Biochemist: What surface does this nanobody cover on its target, a DUF3892 domain-containing protein from Pseudomonadota?

The target sequence is: MLFRHQSNRRLLVTTQNVQISCINKTQRQSAHERISHVGGLNPDGSRWKMPLDRAIQGTLEGKWKFYVSVNGKSVWVIVAKSAHGYPYLKTENDGEQPNNLLSLAECP

The starting nanobody is: EVQLLESGGGLVQPGGSLRLSCAASGFTQNSYRDSWVRQAPGKGPEWVSAIYSIGLSTDYADSVKGRFTISRDNSKNTLYLQMNSLRAEDTAVYYCAKEVYSSGQFLDYRGQGTLVTVSS

This is the structural model for those sequences.
């Protein structure tokens, strides 16, 4: 039986700041369709990886707030919508092609 | 098909220790957070501790910091809570909870609980 857990007033719901350091790419050329997975390193050196839809949903629900490191500078990752209304992840830069996620290495 | 089964509760004297276990089955690769929640008689639920699937961070309620330790053995799909220096106010039913991503949404699961009684 699924229980819907209502957060107690005293329950801590913590948003984690999590670095994305790798992605897996699709064969599609559109920036909003080019990412299939995001991933990174845990502090103990082990790796994590998840499908894009999980990454987006957790961001929207406040489970985590992703960032990337680009040239030694941390940049937040946000959920954006394509012209057709599909959600995708991009960096919060305000440039014309502001998706530094696509420059990351492939996840293993 | 998913199950969470807590064990390890019992009667213990103040200052004593117990280790709780939570065996999980049917969960794969979609876990976000594992946690312990307790409910004392006549009170609402109280979050105790959590361990996160990414970052491997842990967190504790102030009332248990330094006394309780959450851990997980992924090879056995088992979550643990080591409880030391137990006090009467730790008396509660302890539930393990698992938050997972499935079919486009995050779902919460909770076991039936295990009773911990701290009394002389």
């Amino acid at each position: 039986m699924l229980f819907r857990h209502q957060s107690n007033r005293r329950l801590l719901v913590t948003t984690q700041n999590v670095q994305i350091s790798c992605i897996n790419k699709t064969q599609r050329q559109s920036a909003h369709e080019r990412i299939s997975h995001v991933g990174g390193l845990n502090p103990d050196g082990s790796r994590w990886k998840m499908p894009l839809d999980r990454a987006i949903q957790g961001t929207l629900e406040g489970k985590w707030k992703f960032y990337v490191s680009v040239n030694g500078k941390s940049v937040w990752v946000i959920v954006a919508k394509s012209a057709h209304g599909y959600p995708y992840l991009k960096t919060e830069n305000d440039g014309e092609q502001p998706n530094n996620l696509l420059s990351l290495a492939e996840c293993p | 098909e998913v199950q969470l089964l807590e064990s390890g509760g019992g009667l213990v004297q103040p200052g004593g220790s117990l280790r709780l276990s939570c065996a999980a089955s049917g969960f794969t690769q979609n876990s976000y957070r594992d946690s312990w929640v307790r409910q004392a008689p006549g009170k609402g639920p109280e979050w105790v501790s959590a361990i996160y699937s990414i970052g491997l961070s842990t967190d504790y309620a102030d009332s248990v910091k330094g006394r309780f330790t959450i851990s997980r053995d992924n090879s056995k799909n088992t979550l643990y809570l080591q409880m030391n220096s137990l006090r009467a106010e730790d008396t509660a039913v302890y539930y393990c909870a698992k938050e997972v991503y499935s079919s486009g949404q995050f779902l919460d699961y909770r076991g039936q609980g295990t009773l911990v009684t701290v009394s002389s």

Structural biologist: It covers a helix rich in charged and polar residues, a hydrophobic patch on the neighbouring strands, and nearby loops. All structures and effects on binding here come from computation, not experiment. Numbering is sequential along each chain, not by an antibody scheme.

Biochemist: What happens when the nanobody's CDR2 takes the mutation glycine 55 to asparagine?

Structural biologist: It comes out behind the start in the prediction. Gly55 makes a backbone hydrogen bond to target Asn42, and the variant has no reliable placement. A side chain may fit poorly here.

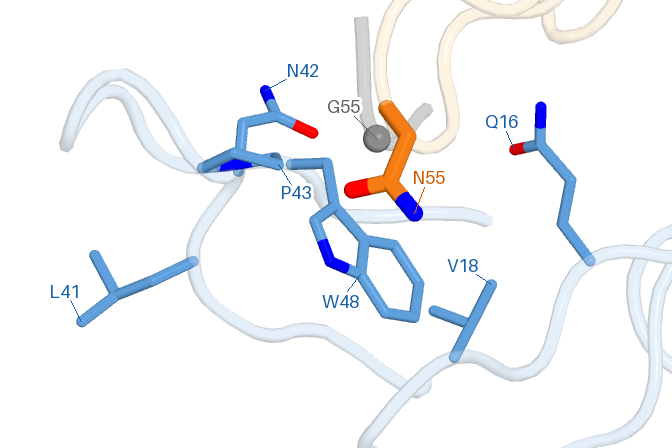
Glycine 55 to asparagine near target Gln16, Asn42 and Trp48, with the old side chain gray, the new one orange and target residues blue. Only one of the repeated predictions is pictured each time, with dashes for its possible hydrogen bonds; the text counts only contacts that most of the models share.

Biochemist: And asparagine 30 to aspartate, in CDR1?

Structural biologist: The modelled interface improves, making this the current lead. Asn30 only grazes target Arg54, whereas the similarly sized but negative aspartate forms a salt bridge with it, plausibly explaining the gain. Binder Ser31 adds a backbone hydrogen bond to that arginine, while binder Tyr109 loses contact with target Leu2.

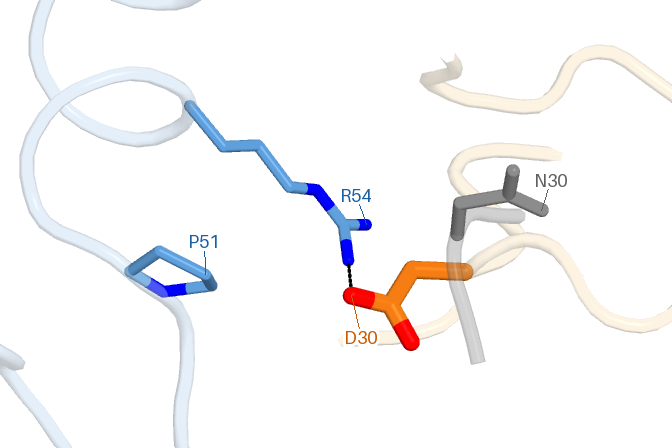
Asparagine 30 to aspartate, beside target Pro51 and Arg54.

Biochemist: What about glycine 104 to asparagine, in CDR3?

Structural biologist: Predicted affinity decreases. Gly104 brushes target Gln57, and asparagine adds only a glancing contact with target Asp53. Meanwhile, binder Trp47 loses its packing against target Leu11, which may contribute.

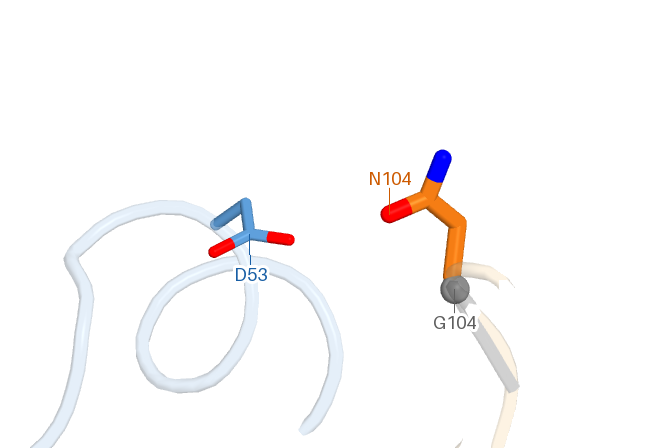
Glycine 104 to asparagine, near target Asp53.

Biochemist: How does tyrosine 101 to aspartate fare?

Structural biologist: It falls far behind the current lead in the prediction. This CDR3 tyrosine lies against Asp53, Arg54 and Gln57 on the target helix and hydrogen-bonds to Asp53. The variant's position is uncertain, but aspartate removes the ring and could repel Asp53.

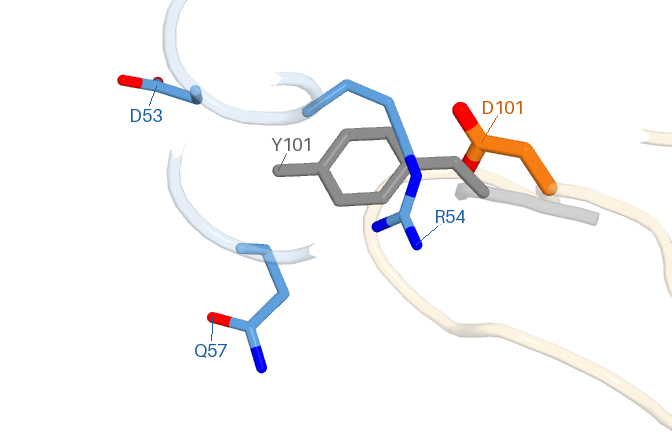
Tyrosine 101 to aspartate, with target Asp53, Arg54 and Gln57.

Biochemist: In CDR1, what does tyrosine 32 to arginine do?

Structural biologist: The modelled interface deteriorates sharply. Tyr32 rests against target Lys63 and Trp64, and no dependable pose emerges with arginine. Losing the aromatic surface probably hurts, as might a positive charge beside the lysine.

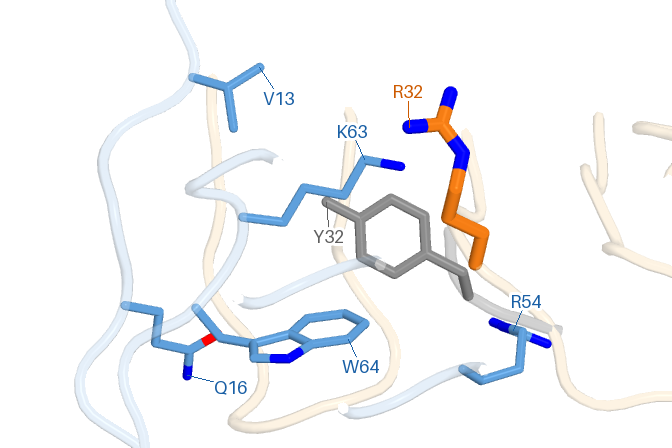
Tyrosine 32 to arginine, near target Arg54, Lys63 and Trp64.

Biochemist: And next door, arginine 33 to methionine?

Structural biologist: That is predicted to be harmful. Arg33 scarcely reaches target Val13, and methionine makes no consistent contact. So small a difference doesn't explain the result.

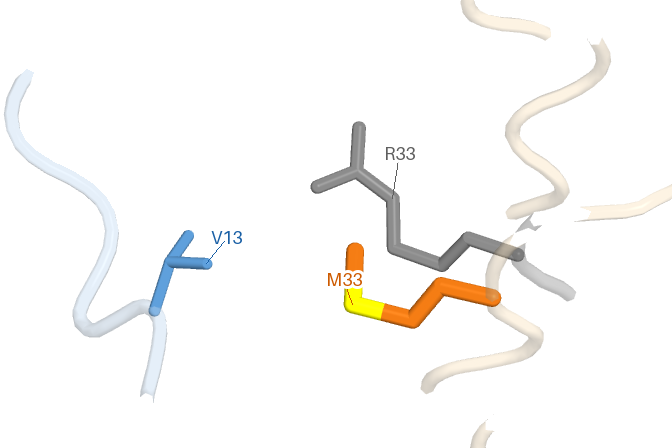
Arginine 33 to methionine, beside target Val13.

Biochemist: What comes of glycine 55 to alanine?

Structural biologist: Predicted affinity decreases greatly, and the nanobody cannot be placed with confidence. Since asparagine also loses ground, the backbone hydrogen bond to target Asn42 may depend on a close approach or a conformation that glycine allows best.

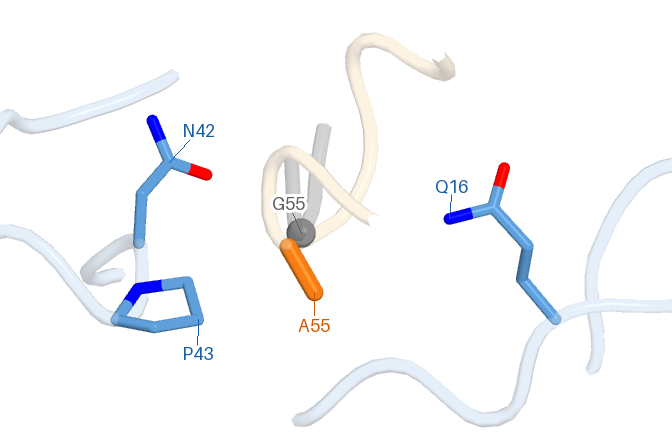
Glycine 55 to alanine, laid onto the earlier design's pose near target Gln16, Asn42 and Pro43.

Biochemist: How about phenylalanine 106 to glutamine, in CDR3?

Structural biologist: It is predicted to be very harmful. Phe106 nestles against Gln57, Gly58 and Glu61 of the target helix, plus Lys63 and Trp64. The variant has no trustworthy pose; a flexible polar side chain probably cannot replace that broad, flat ring.

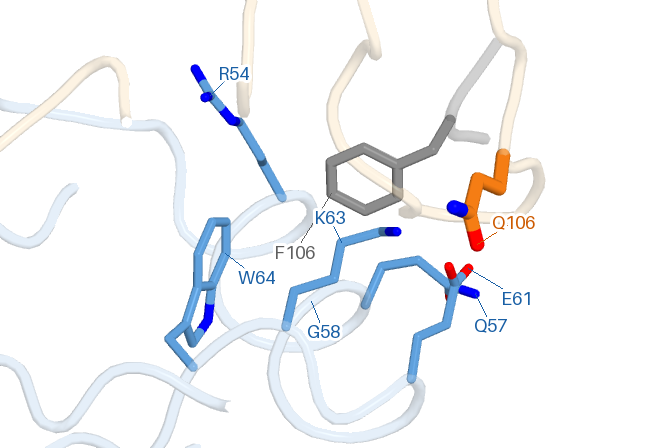
Phenylalanine 106 to glutamine, superimposed on the earlier design's pose among target Gln57, Gly58, Glu61, Lys63 and Trp64.

Biochemist: And phenylalanine 106 to asparagine?

Structural biologist: It too comes out far behind in the prediction, with its placement unresolved. This shorter amide would cover even less of the space that target Gly58, lacking a side chain, leaves for the ring.

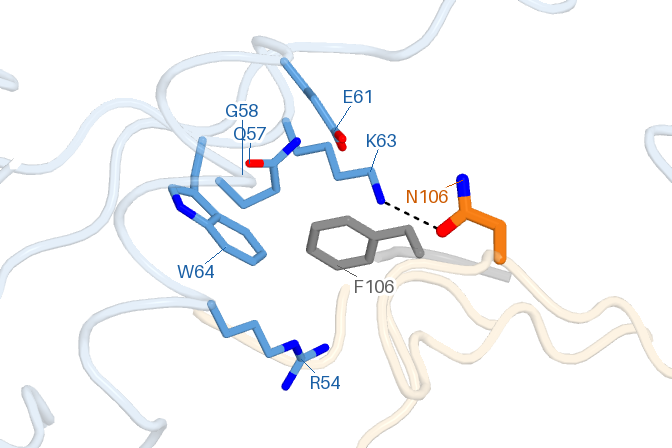
Phenylalanine 106 to asparagine, among target Gln57, Gly58, Glu61, Lys63 and Trp64.

Biochemist: What does the round with glycine 104 to glutamine show?

Structural biologist: The modelled interface deteriorates, and the pose becomes uncertain. Glycine's faint contact with target Gln57 explains little, but both amide results suggest that this part of CDR3 favors smallness or flexibility.

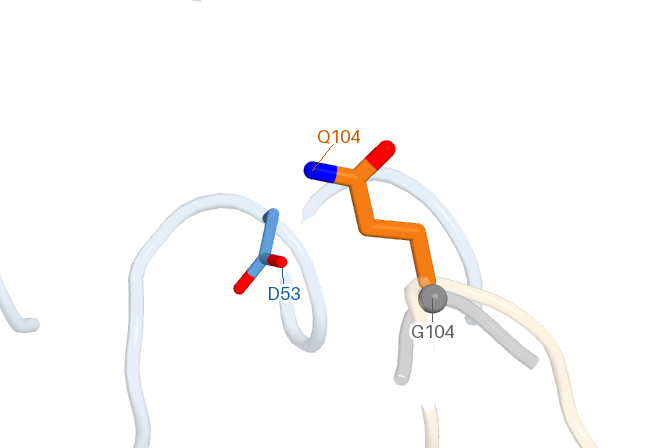
Glycine 104 to glutamine, near target Asp53.

Biochemist: What about glutamate 99 to tryptophan, also in CDR3?

Structural biologist: Predicted affinity decreases steeply. Glu99 forms a salt bridge with target Lys63, which a bulky, neutral tryptophan cannot supply. That is a likely cause, although the variant yields no reliable pose.

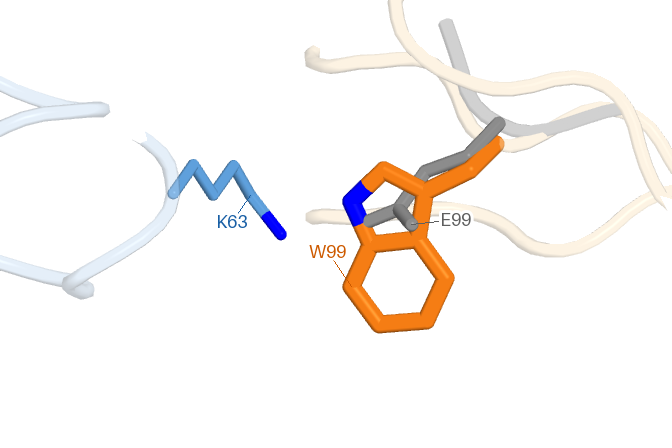
Glutamate 99 to tryptophan, laid onto the earlier design's pose beside target Lys63.

Biochemist: And serine 103 to glycine, in the same loop?

Structural biologist: It comes out ahead in the prediction and joins Asp30 in the current lead. Neither residue touches the target consistently, so contacts don't explain the gain. Glycine might let CDR3 bend more comfortably.

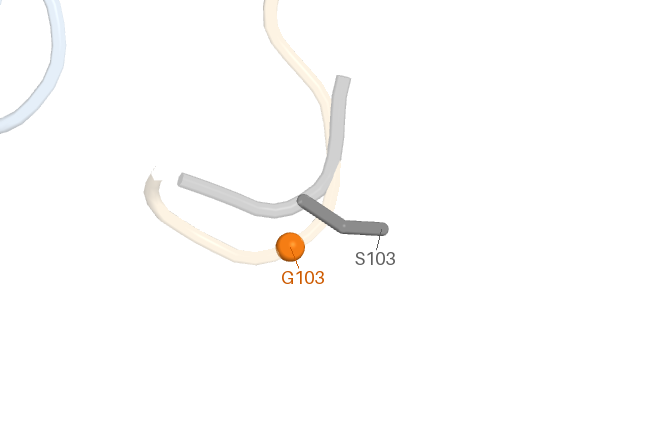
Serine 103 to glycine, with no target residue close enough to be drawn.

Biochemist: How does tyrosine 32 to leucine compare?

Structural biologist: It is predicted to be strongly harmful, and leaves the binding pose in doubt. Leucine is hydrophobic and uncharged, yet fares badly as arginine does. Packing against target Lys63 and Trp64 therefore seems to depend on the ring's shape and reach.

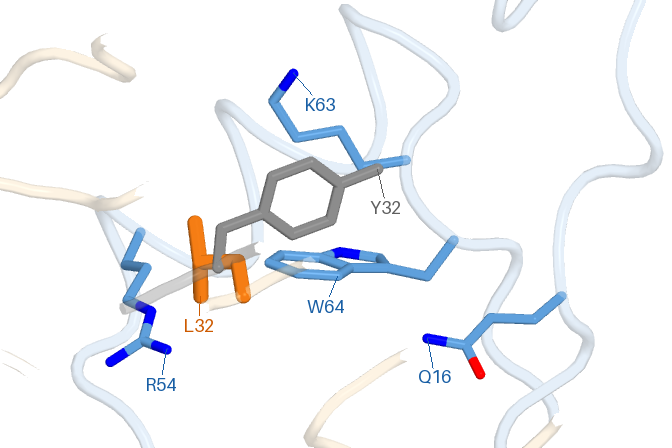
Tyrosine 32 to leucine, near target Arg54, Lys63 and Trp64.

Biochemist: In CDR2, what follows from leucine 56 to tyrosine?

Structural biologist: The modelled interface deteriorates. Both side chains lie against target Asn42 and Asp44, but the nanobody shifts with tyrosine. It may be moving to accommodate a larger side chain that gains no new partner.

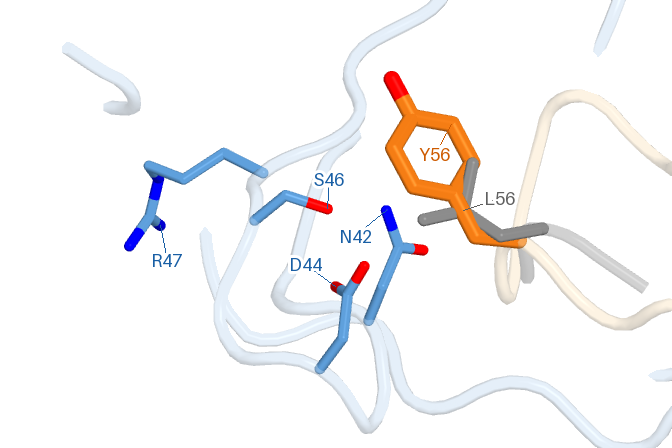
Leucine 56 to tyrosine, with target Asn42, Asp44, Ser46 and Arg47.

Biochemist: And isoleucine 54 to proline?

Structural biologist: Predicted affinity increases greatly, and the mutation enters the current lead. Proline keeps isoleucine's contacts with the target's hydrophobic Val18, Trp48, Met50 and Trp64, while the backbone hydrogen bond to target Gln16 disappears. No added contact accounts for the gain. Proline restricts the backbone, so it may hold CDR2 in a shape suited to this patch.

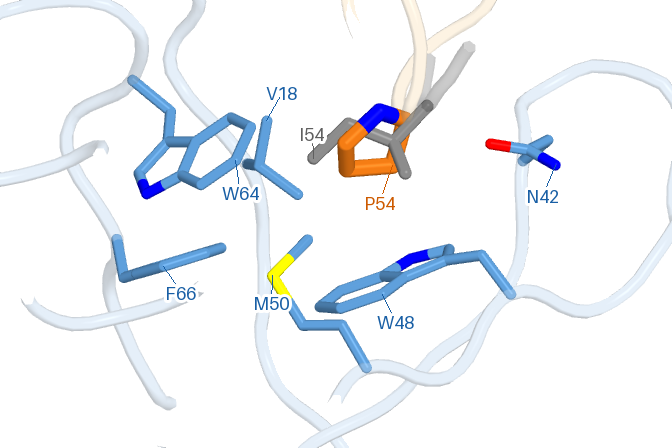
Isoleucine 54 to proline, among target Val18, Trp48, Met50 and Trp64.

Biochemist: What happens beside it, with serine 53 to glycine?

Structural biologist: That comes out far behind in the prediction. Ser53 only skims target Arg54 and Trp64. Glycine makes a backbone hydrogen bond to target Asn42, but in a different binding pose. Extra flexibility may unsettle CDR2.

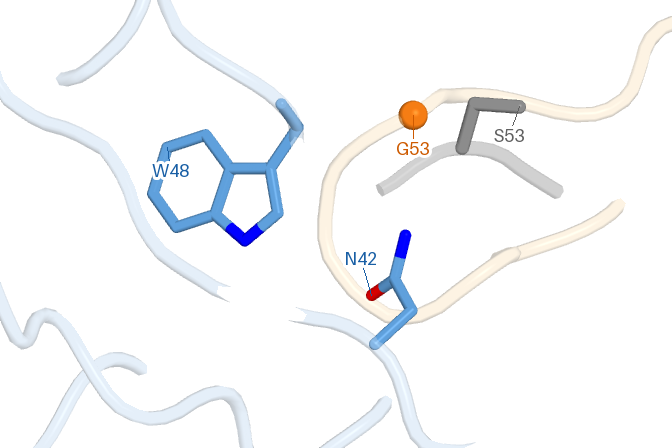
Serine 53 to glycine, near target Asn42 and Trp48.

Biochemist: What about arginine 33 to proline?

Structural biologist: The modelled interface deteriorates severely, with no convincing pose. Arg33 has no stable target contact in the current lead. Given the methionine result, it may support the nanobody's own loops, and proline could additionally distort the backbone.

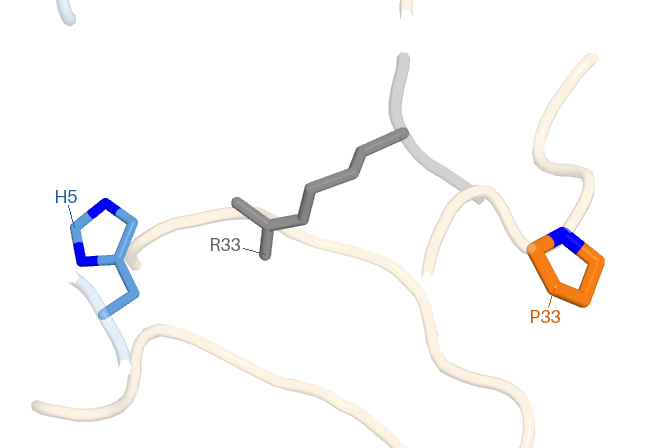
Arginine 33 to proline, superimposed on the earlier design's pose near target His5.

Biochemist: And tyrosine 101 to asparagine?

Structural biologist: Predicted affinity decreases sharply, and the placement is unreliable. Asparagine is neutral, so charge repulsion cannot explain both losses at this position. More likely, both replacements are too short to reproduce tyrosine's packing along the helix and its hydrogen bond to target Asp53.

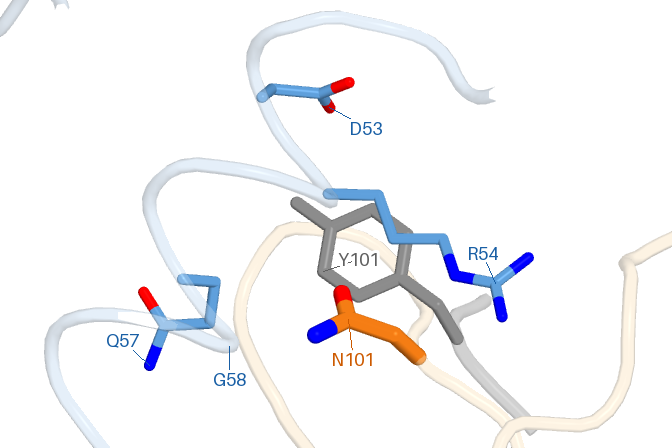
Tyrosine 101 to asparagine, laid onto the earlier design's pose beside target Asp53, Arg54 and Gln57.

Biochemist: How does aspartate 59 to methionine, in CDR2, turn out?

Structural biologist: It is predicted to be very harmful. Asp59 hardly meets target Leu12, whereas methionine lies against target Val13 and Lys63 in a shifted pose. Binder Asp30 and Ser31 lose their backbone hydrogen bonds to target Arg54, and Asp30 bonds to the backbone of target Arg47 instead. Binder Tyr32 trades target Lys63 for Met50, while binder Tyr52 picks up Lys63. The new contacts apparently don't repay the old ones.

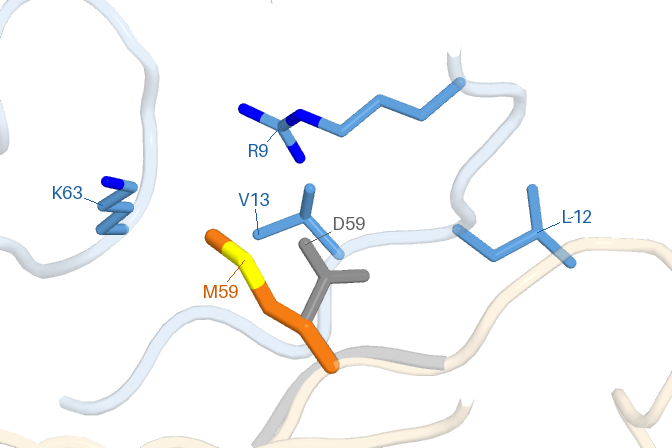
Aspartate 59 to methionine, with the old binder laid onto the new pose near target Leu12, Val13 and Lys63.

Biochemist: Which design ranks highest overall?

Structural biologist: The one combining asparagine 30 to aspartate, serine 103 to glycine and isoleucine 54 to proline. It comes out far ahead of the start in the prediction, with a confidently modelled interface.

Its sequence is: EVQLLESGGGLVQPGGSLRLSCAASGFTQDSYRDSWVRQAPGKGPEWVSAIYSPGLSTDYADSVKGRFTISRDNSKNTLYLQMNSLRAEDTAVYYCAKEVYSGGQFLDYRGQGTLVTVSS

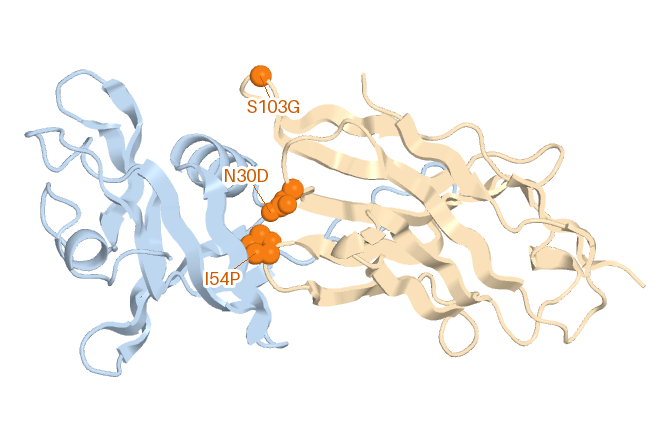
The whole final complex, with the target pale blue, the binder pale orange and side chains that differ from the start as orange spheres.

Biochemist: So what does this target want from a binder?

Structural biologist: The predictions favor aromatic rings on the binder: Tyr101 along the target helix, Phe106 over target Gly58, and Tyr32 against target Lys63 and Trp64. They favor compact, rigid Pro54 on the hydrophobic strand patch, with Gly55 bonding through its backbone to target Asn42. Acidic binder residues suit the basic sites, with Glu99 at target Lys63 and Asp30 near target Arg54, although the final model shows that second pair sharing a backbone hydrogen bond rather than a salt bridge.

They disfavor replacing those rings with the polar or aliphatic residues tried, adding side chains at binder positions 55 and 104, and putting bulky rings at 56 or 99. Glycine is favored at 103 but not at 53. Avoid assuming that a residue with little target contact is free to change: the predictions prefer binder Arg33, Ser53 and Asp59 to every replacement tried.